# Substitutions in a minibinder against a head-tail adaptor protein

The binder covered a surface of the head-tail adaptor protein built mainly from β-strands, where a methionine and a proline offered nonpolar footholds among charged side chains. All structures and outcomes described here were computed, and no affinity was measured.

Target sequence: MKRMTSVKFPSAVSVERDAAGFSTSEVIAWGDSYPATVRDTTNRETVAAHQTGYDIDKIFVVRCYGGQNILKDDADECVYDVHRTYAASGTREIILECSRREPGCGYPGR

Starting binder, 78 residues: NNPDPDDELSDDDFRDMFRIALRFALDAAASGKDSDRVVRYLFDEMVALYGMSPRERRRLRRVLEAAQREARRRLAAQ

The predicted pose of the binder on its target:
């Protein structure tokens, strides 16, 4: 079952540093929102991801994509890593197979 | 004789579309963009992503227009 959402991709990424100059965190500046859908994985997609060592939490379909490796889902405010992408022949749709960067984001008691 | 219910968009789907359209309309105002153009963009993109029937497209147009009106009401209340 697919559902409507919207997503953001990074416009800039920088690194916070402590007083000693060591990297402490990644800071992401998010770009504009784009409409997207989220759908269930097929059995074939689930098996393929598992064989490469990734669990897929969400599959997003977008019509505009610049090759970014992360996105933010506006519905749950969670950040997702993009592991695999492909386009359907003859369409503008790009399928993004994603896992939640922070396990438990969007769940109660996390 | 009835269509498969799992193939049709639900009230919850349209509620999601309203929420998204409201976000886009408010963001357009904040960035000085034309909200009419943004709403037309959203209509075309949502139709393309869902493959909507003519009946669903008519409902979507009403939903997006309602979201745009709500955005205007919120901005006027500031």
């Amino acid at each position: 079952m697919k559902r409507m959402t919207s997503v953001k991709f990074p416009s800039a990424v920088s690194v916070e540093r402590d007083a000693a100059g060591f990297s402490t965190s990644e800071v992401i500046a998010w770009g504009d929102s784009y409409p997207a859908t989220v759908r269930d994985t097929t059995n074939r997609e689930t098996v393929a991801a598992h064989q490469t060592g990734y669990d897929i939490d969400k599959i997003f379909v977008v019509r505009c994509y610049g090759g970014q490796n992360i996105l933010k889902d506006d519905a749950d405010e969670c950040v997702y890593d993009v592991h695999r992408t492909y386009a359907a022949s003859g369409t503008r749709e790009i399928i993004l197979e994603c896992s939640r960067r922070e396990p438990g984001c969007g769940y109660p008691g996390r | 004789n009835n269509p498969d219910p799992d193939d049709e968009l639900s009230d919850d789907d349209f509620r999601d579309m309203f929420r998204i359209a409201l976000r886009f309309a408010l963001d357009a105002a904040a960035s000085g963009k034309d909200s009419d153009r943004v709403v037309r963009y959203l209509f075309d993109e949502m139709v393309a992503l869902y493959g909507m029937s003519p009946r669903e497209r008519r409902r979507l147009r009403r939903v997006l227009e309602a979201a745009q009106r709500e955005a205007r009401r919120r901005l006027a209340a500031q």

The binder's first helix lay against target residues R3 to S6 and reached the acidic D74 and E77. Its second helix covered target P35 to T37, V61 and R63, and both helices touched target M4. Each candidate was made from, and compared with, the best design so far, called the reference.

## Candidate 1: D27E and Y41W

Binder D27, in helix 1, had no steady target contact, while Y41, in helix 2, rested on target P35. The double change was predicted to be neutral for binding and was not kept. E27 formed a salt bridge with target K8 and a hydrogen bond to S33, and W41 reached target Y34 as well as P35. Added contacts thus brought no evident benefit.

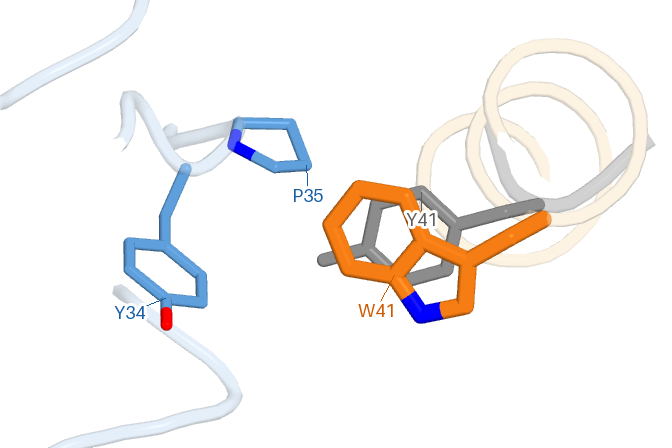
Y41W, with the old side chain in gray, the new one in orange and target Y34 and P35 in blue. These views use one predicted model apiece and draw its polar contacts as dashes; the text goes by what most predictions agree on, which may be fewer bonds.

## Candidate 2: R23I and D27E

Here D27E accompanied replacement of R23, a helix 1 residue that touched target D74 and paired with E77, although it lay near the positive K8. Carrying both substitutions, the design was predicted to be a far weaker binder than the reference. I23 only grazed target S33 and D74, while E27 again reached K8 and S33. Losing the arginine's attraction to the acidic patch was the likely cause.

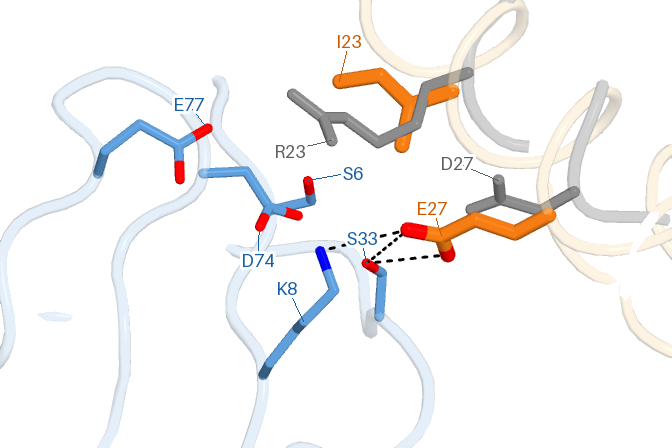
R23I and D27E beside target K8, S33, D74 and E77.

## Candidate 3: R23I, D27E and Y41W

This combination altered the unengaged D27 and the residues facing target E77 and P35. Applied to the reference, it strongly disfavored predicted binding. E27 and W41 made their earlier contacts, but I23 had no steady partner, and binder D16 lost its salt bridge to target R3. Only R23I separated this design from candidate 1, which isolated it as the damaging substitution.

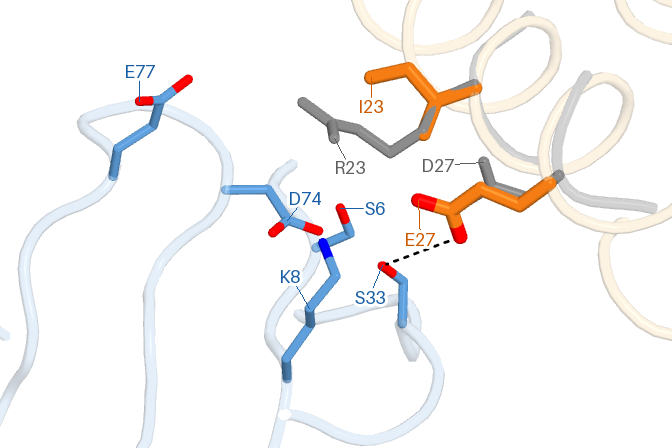
R23I and D27E with target S6, K8, S33, D74 and E77.

## Candidate 4: I20V, D27E and R37A

Binder I20, in helix 1, lay against target M4 and T5; neither D27 nor R37, in helix 2, had a steady partner. After these substitutions, the binder showed a large predicted gain in affinity and became the reference. V20 kept the same neighbors, E27 only brushed target K8 and S33, and A37 remained unengaged. The contacts did not explain the gain, and no single substitution could be credited.

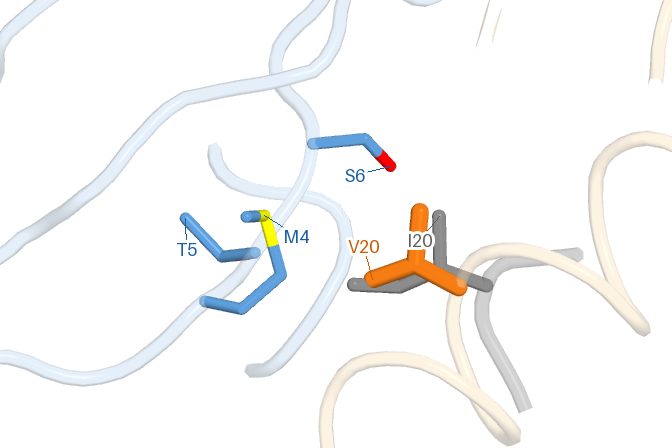
I20V beside target M4, T5 and S6.

## Candidate 5: D16N and F24Q

In helix 1, D16 paired with target R3 and touched M4, while F24 lay across target S6, S33, Y34 and P35. The variant's modelled interaction lost much strength against the reference. No reliable binding pose emerged. Removing either the charge or the broad aromatic surface could have been responsible.

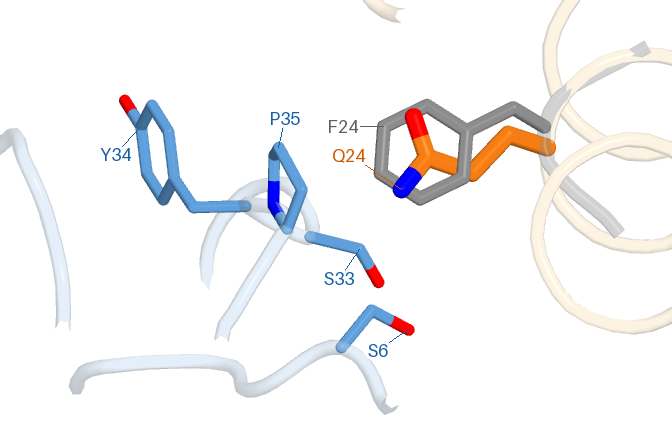
F24Q, laid onto the earlier design's pose, with target S6, S33, Y34 and P35.

## Candidate 6: D16N, A48I and L49S

D16N was now joined by substitutions in helix 2, where A48 touched target R63 and L49 nestled among target P35, A36, T37 and R63. The variant was predicted to engage the target far less strongly than the reference did. N16 traded the salt bridge for a hydrogen bond to the target M4 backbone, and I48 still touched R63. S49 retained only a backbone hydrogen bond to target K2, suggesting that a small polar side chain could not replace leucine's packing.

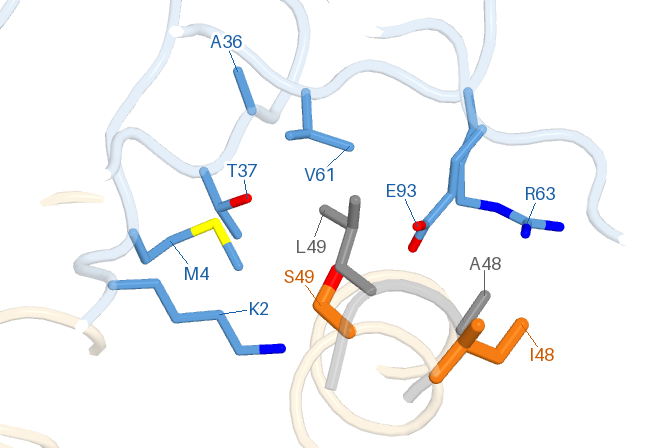
L49S and A48I among target K2, A36, T37, V61 and R63.

## Candidate 7: D16S and L49A

The binder's partner for target R3 and its leucine against target P35 to T37 were both shortened. The change hurt predicted binding severely. S16 touched target M4 and hydrogen-bonded to its backbone, while A49 kept only the backbone bond to target K2. Alanine, like serine, probably lacked the necessary bulk at 49, although both candidates also sacrificed the salt bridge at 16.

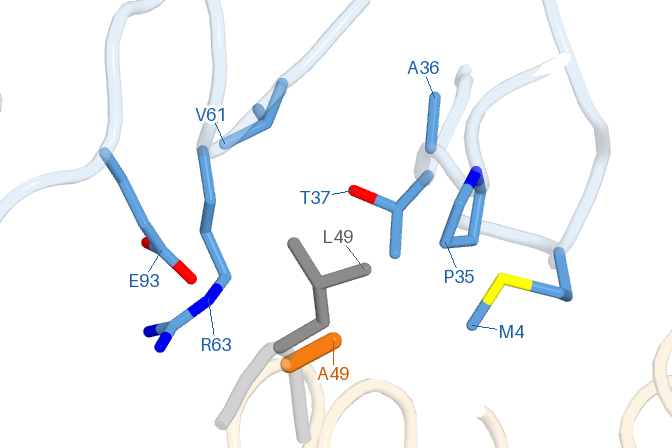
L49A among target P35, A36, T37, V61 and R63.

## Candidate 8: F24Q and E27S

Binder F24 covered target S6 and S33 to P35, whereas E27 only skimmed K8 and S33. Carrying F24Q and E27S, the design was expected to be a much weaker binder than the reference. It could not be placed on the target with confidence. F24Q was shared with candidate 5, making loss of the ring the likelier cause.

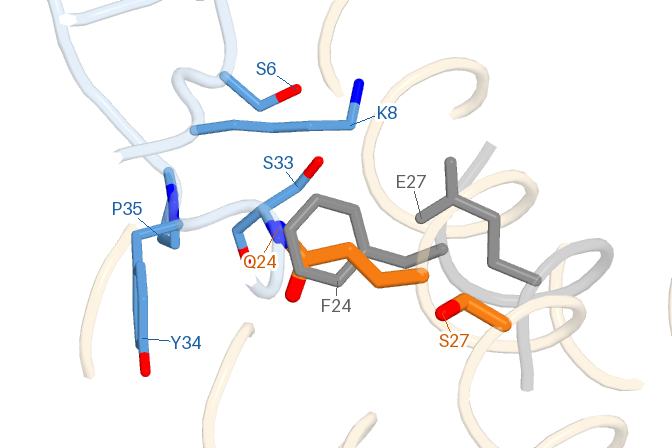
F24Q and E27S near target S6, K8, S33, Y34 and P35.

## Candidate 9: L42W, E45F and Y50W

In helix 2, L42 and E45 touched target P35, and E45 paired with R63. Binder Y50 lay against target K2, M4 and T37 and hydrogen-bonded to the M4 backbone. Applied to the reference, the substitutions heavily disfavored computed binding. The pose became uncertain, perhaps because the larger rings crowded the interface while a salt bridge was removed.

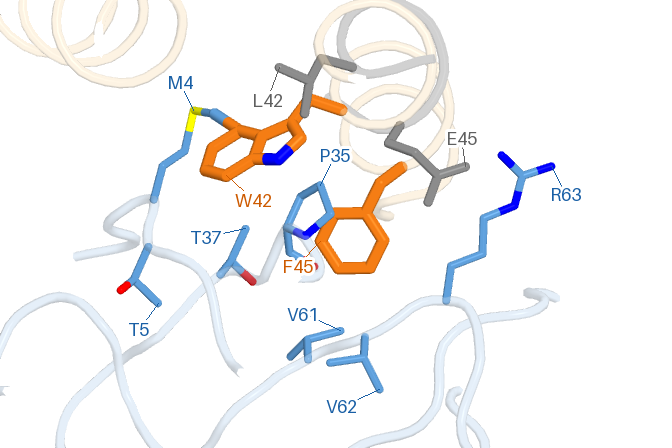
E45F and L42W near target M4, P35, V61 and R63.

## Candidate 10: E27S and Y50M

Binder E27 made only glancing contacts, while Y50 met target K2, M4 and T37. After these substitutions, the binder showed a predicted gain in affinity and became the reference. S27 had no steady partner, and M50 touched target K2 and M4 without tyrosine's hydrogen bond. Binder L49 gained contact with target M4, while L42 loosened from P35. Flexible methionine may have allowed better packing around M4, though its effect was not isolated.

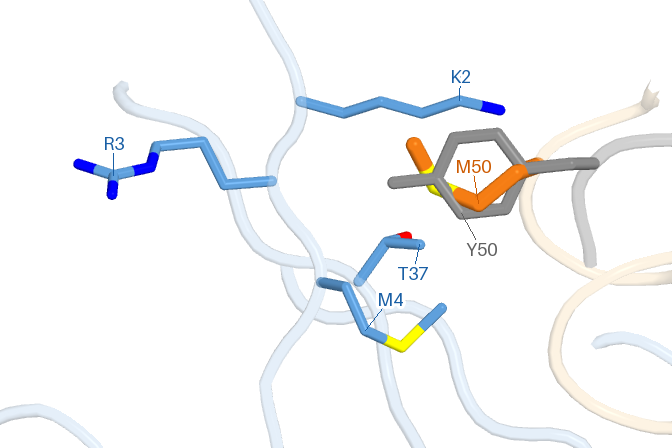
Y50M beside target K2, R3, M4 and T37.

## Candidate 11: D16E and M50Q

Binder D16 paired with target R3, and M50 rested on target K2 and M4. The variant's predicted interaction lost strength against the reference. E16 touched R3 without a salt bridge, Q50 touched only M4, and binder R23 lost its salt bridges to target D74 and E77. The longer acid may have fitted less well despite its conserved charge, or polar glutamine may have suited M4 poorly.

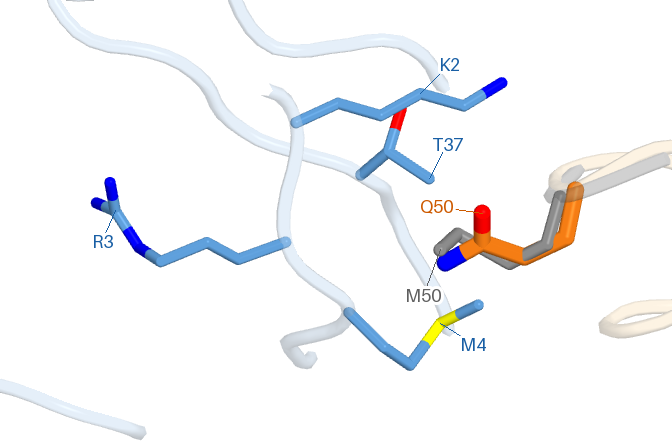
M50Q beside target K2, R3, M4 and T37.

## Candidate 12: V20I, Y41Q and E45L

Binder V20 touched target M4 and T5, Y41 and E45 touched target P35, and E45 also paired with R63. In the model, this variant engaged the target much less strongly than the reference did. I20 kept the same neighbors, Q41 lost steady contact, and L45 preserved packing without the salt bridge. These losses in helix 2 plausibly outweighed a new salt bridge between binder K33 and target D32.

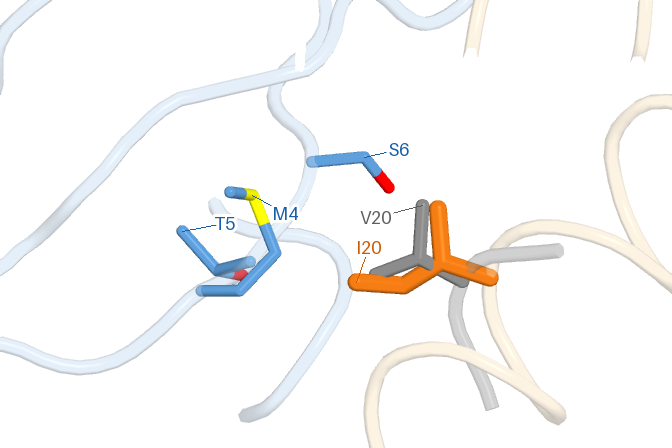
V20I beside target M4, T5 and S6.

## Candidate 13: D16I, R23F and Y41S

Binder D16 paired with target R3, R23 paired with target D74 and E77, and Y41 covered target P35. The triple change greatly hurt predicted binding. No dependable pose was found, so the explanation remained tentative: nonpolar side chains could not replace the charge pairs, and serine offered little surface to the proline.

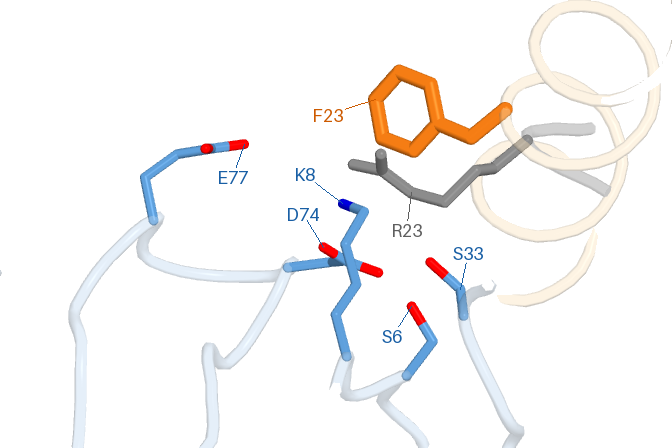
R23F near target K8, S33, D74 and E77.

## Candidate 14: Y41R, L49F and M50R

Binder Y41 touched target P35, L49 sat among target M4, P35 to T37, V61 and R63, and M50 met target K2 and M4. Carrying these substitutions, the design was predicted to bind far more weakly than the reference. Its placement was unresolved. The arginines may have been repelled by target K2, R3 or R63, and phenylalanine may have fitted leucine's site poorly.

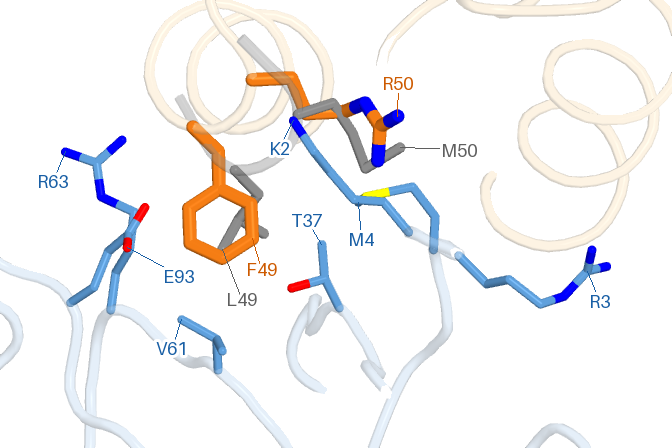
L49F and M50R near target K2, R3, M4, T37, V61 and R63.

## Candidate 15: D16S, L42I and L49I

Binder D16 paired with target R3, L42 grazed target P35, and L49 filled the site between target M4 and R63. Applied to the reference, the substitutions sharply disfavored modelled binding. I42 still grazed P35, while I49 lost P35 and gained target V62. S16 hydrogen-bonded to the target M4 backbone, but the salt bridges from binder positions 16 and 23 disappeared. Lost charge pairing, altered branching at 49, or both could account for the result.

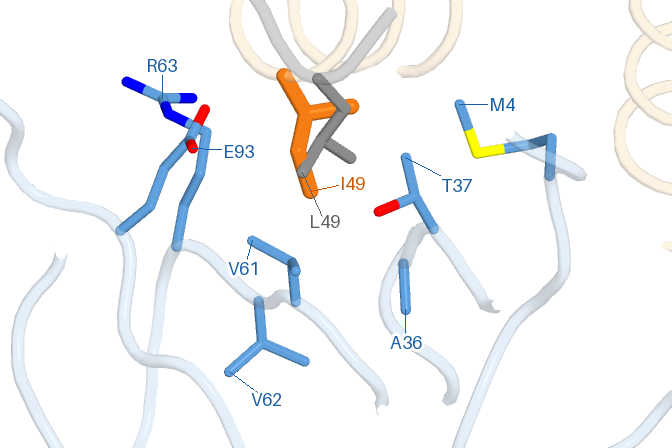
L49I among target M4, A36, T37, V61, V62 and R63.

## Candidate 16: V20I, F24L and L49Y

Binder V20 touched target M4 and T5, while the broad contacts of F24 and L49 both included target P35. After these substitutions, the binder showed a large predicted loss in affinity relative to the reference. No trustworthy pose emerged. Leucine may have covered too little at 24, and tyrosine may have been too large at 49.

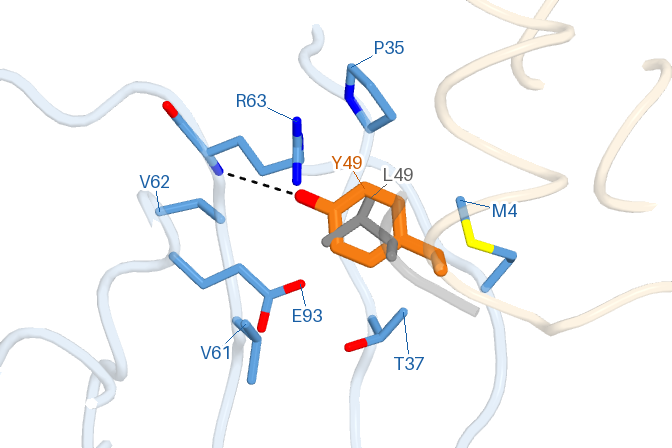
L49Y near target M4, P35, T37, V61 and R63.

## Candidate 17: R23Q, M46R and A48S

Binder R23 paired with target D74 and E77; in helix 2, M46 touched target M4 and A48 touched target R63. The variant's computed interaction lost a great deal of strength against the reference. Its pose was uncertain. Plausible causes included neutralizing position 23 and placing a charge against the target's nonpolar M4.

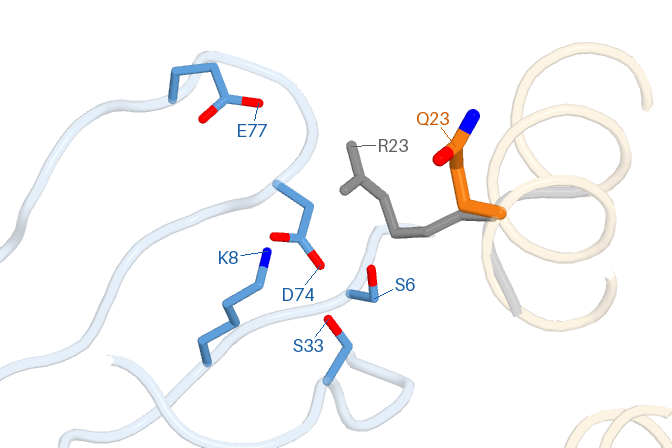
R23Q, laid onto the earlier design's pose, with target K8, D74 and E77.

## The design carrying I20V, D27S, R37A and Y50M

Candidate 10 was the best design overall, with a confidently modelled interface and far better predicted binding than the start.

Final sequence: NNPDPDDELSDDDFRDMFRVALRFALSAAASGKDSDAVVRYLFDEMVALMGMSPRERRRLRRVLEAAQREARRRLAAQ

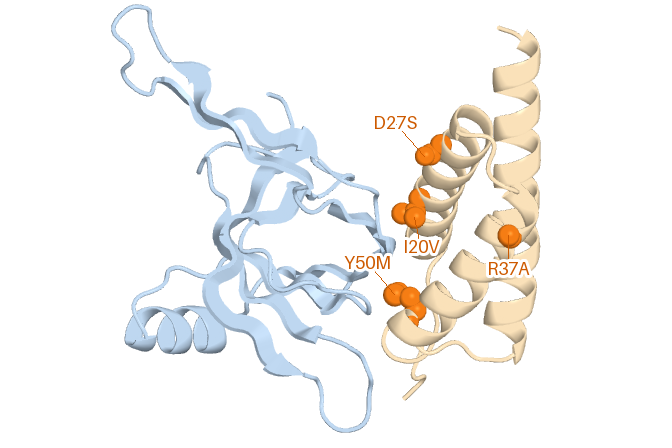
The final complex, with the target in pale blue, the binder in pale orange and side chains that differ from the start as orange spheres.

## What the target wants from a binder

The predictions favored a nonpolar center, with an aromatic ring at binder position 24 and leucine at 49, both touching target P35. Binder M17, V20, M46 and M50 gathered around target M4. Position 41 accommodated tyrosine or, alongside D27E, tryptophan, and position 27 needed no contact.

Around this center, the predictions favored complementary charges: binder D16 for target R3, binder R23 for target D74 and E77, and binder E45 for target R63. The evidence was firmest for R23, since the other positions changed only in combinations. On that basis, the substitutions to avoid were those that removed these charges or the ring at 24, reshaped L49, crowded helix 2 with larger rings, or placed glutamine or arginine against target M4.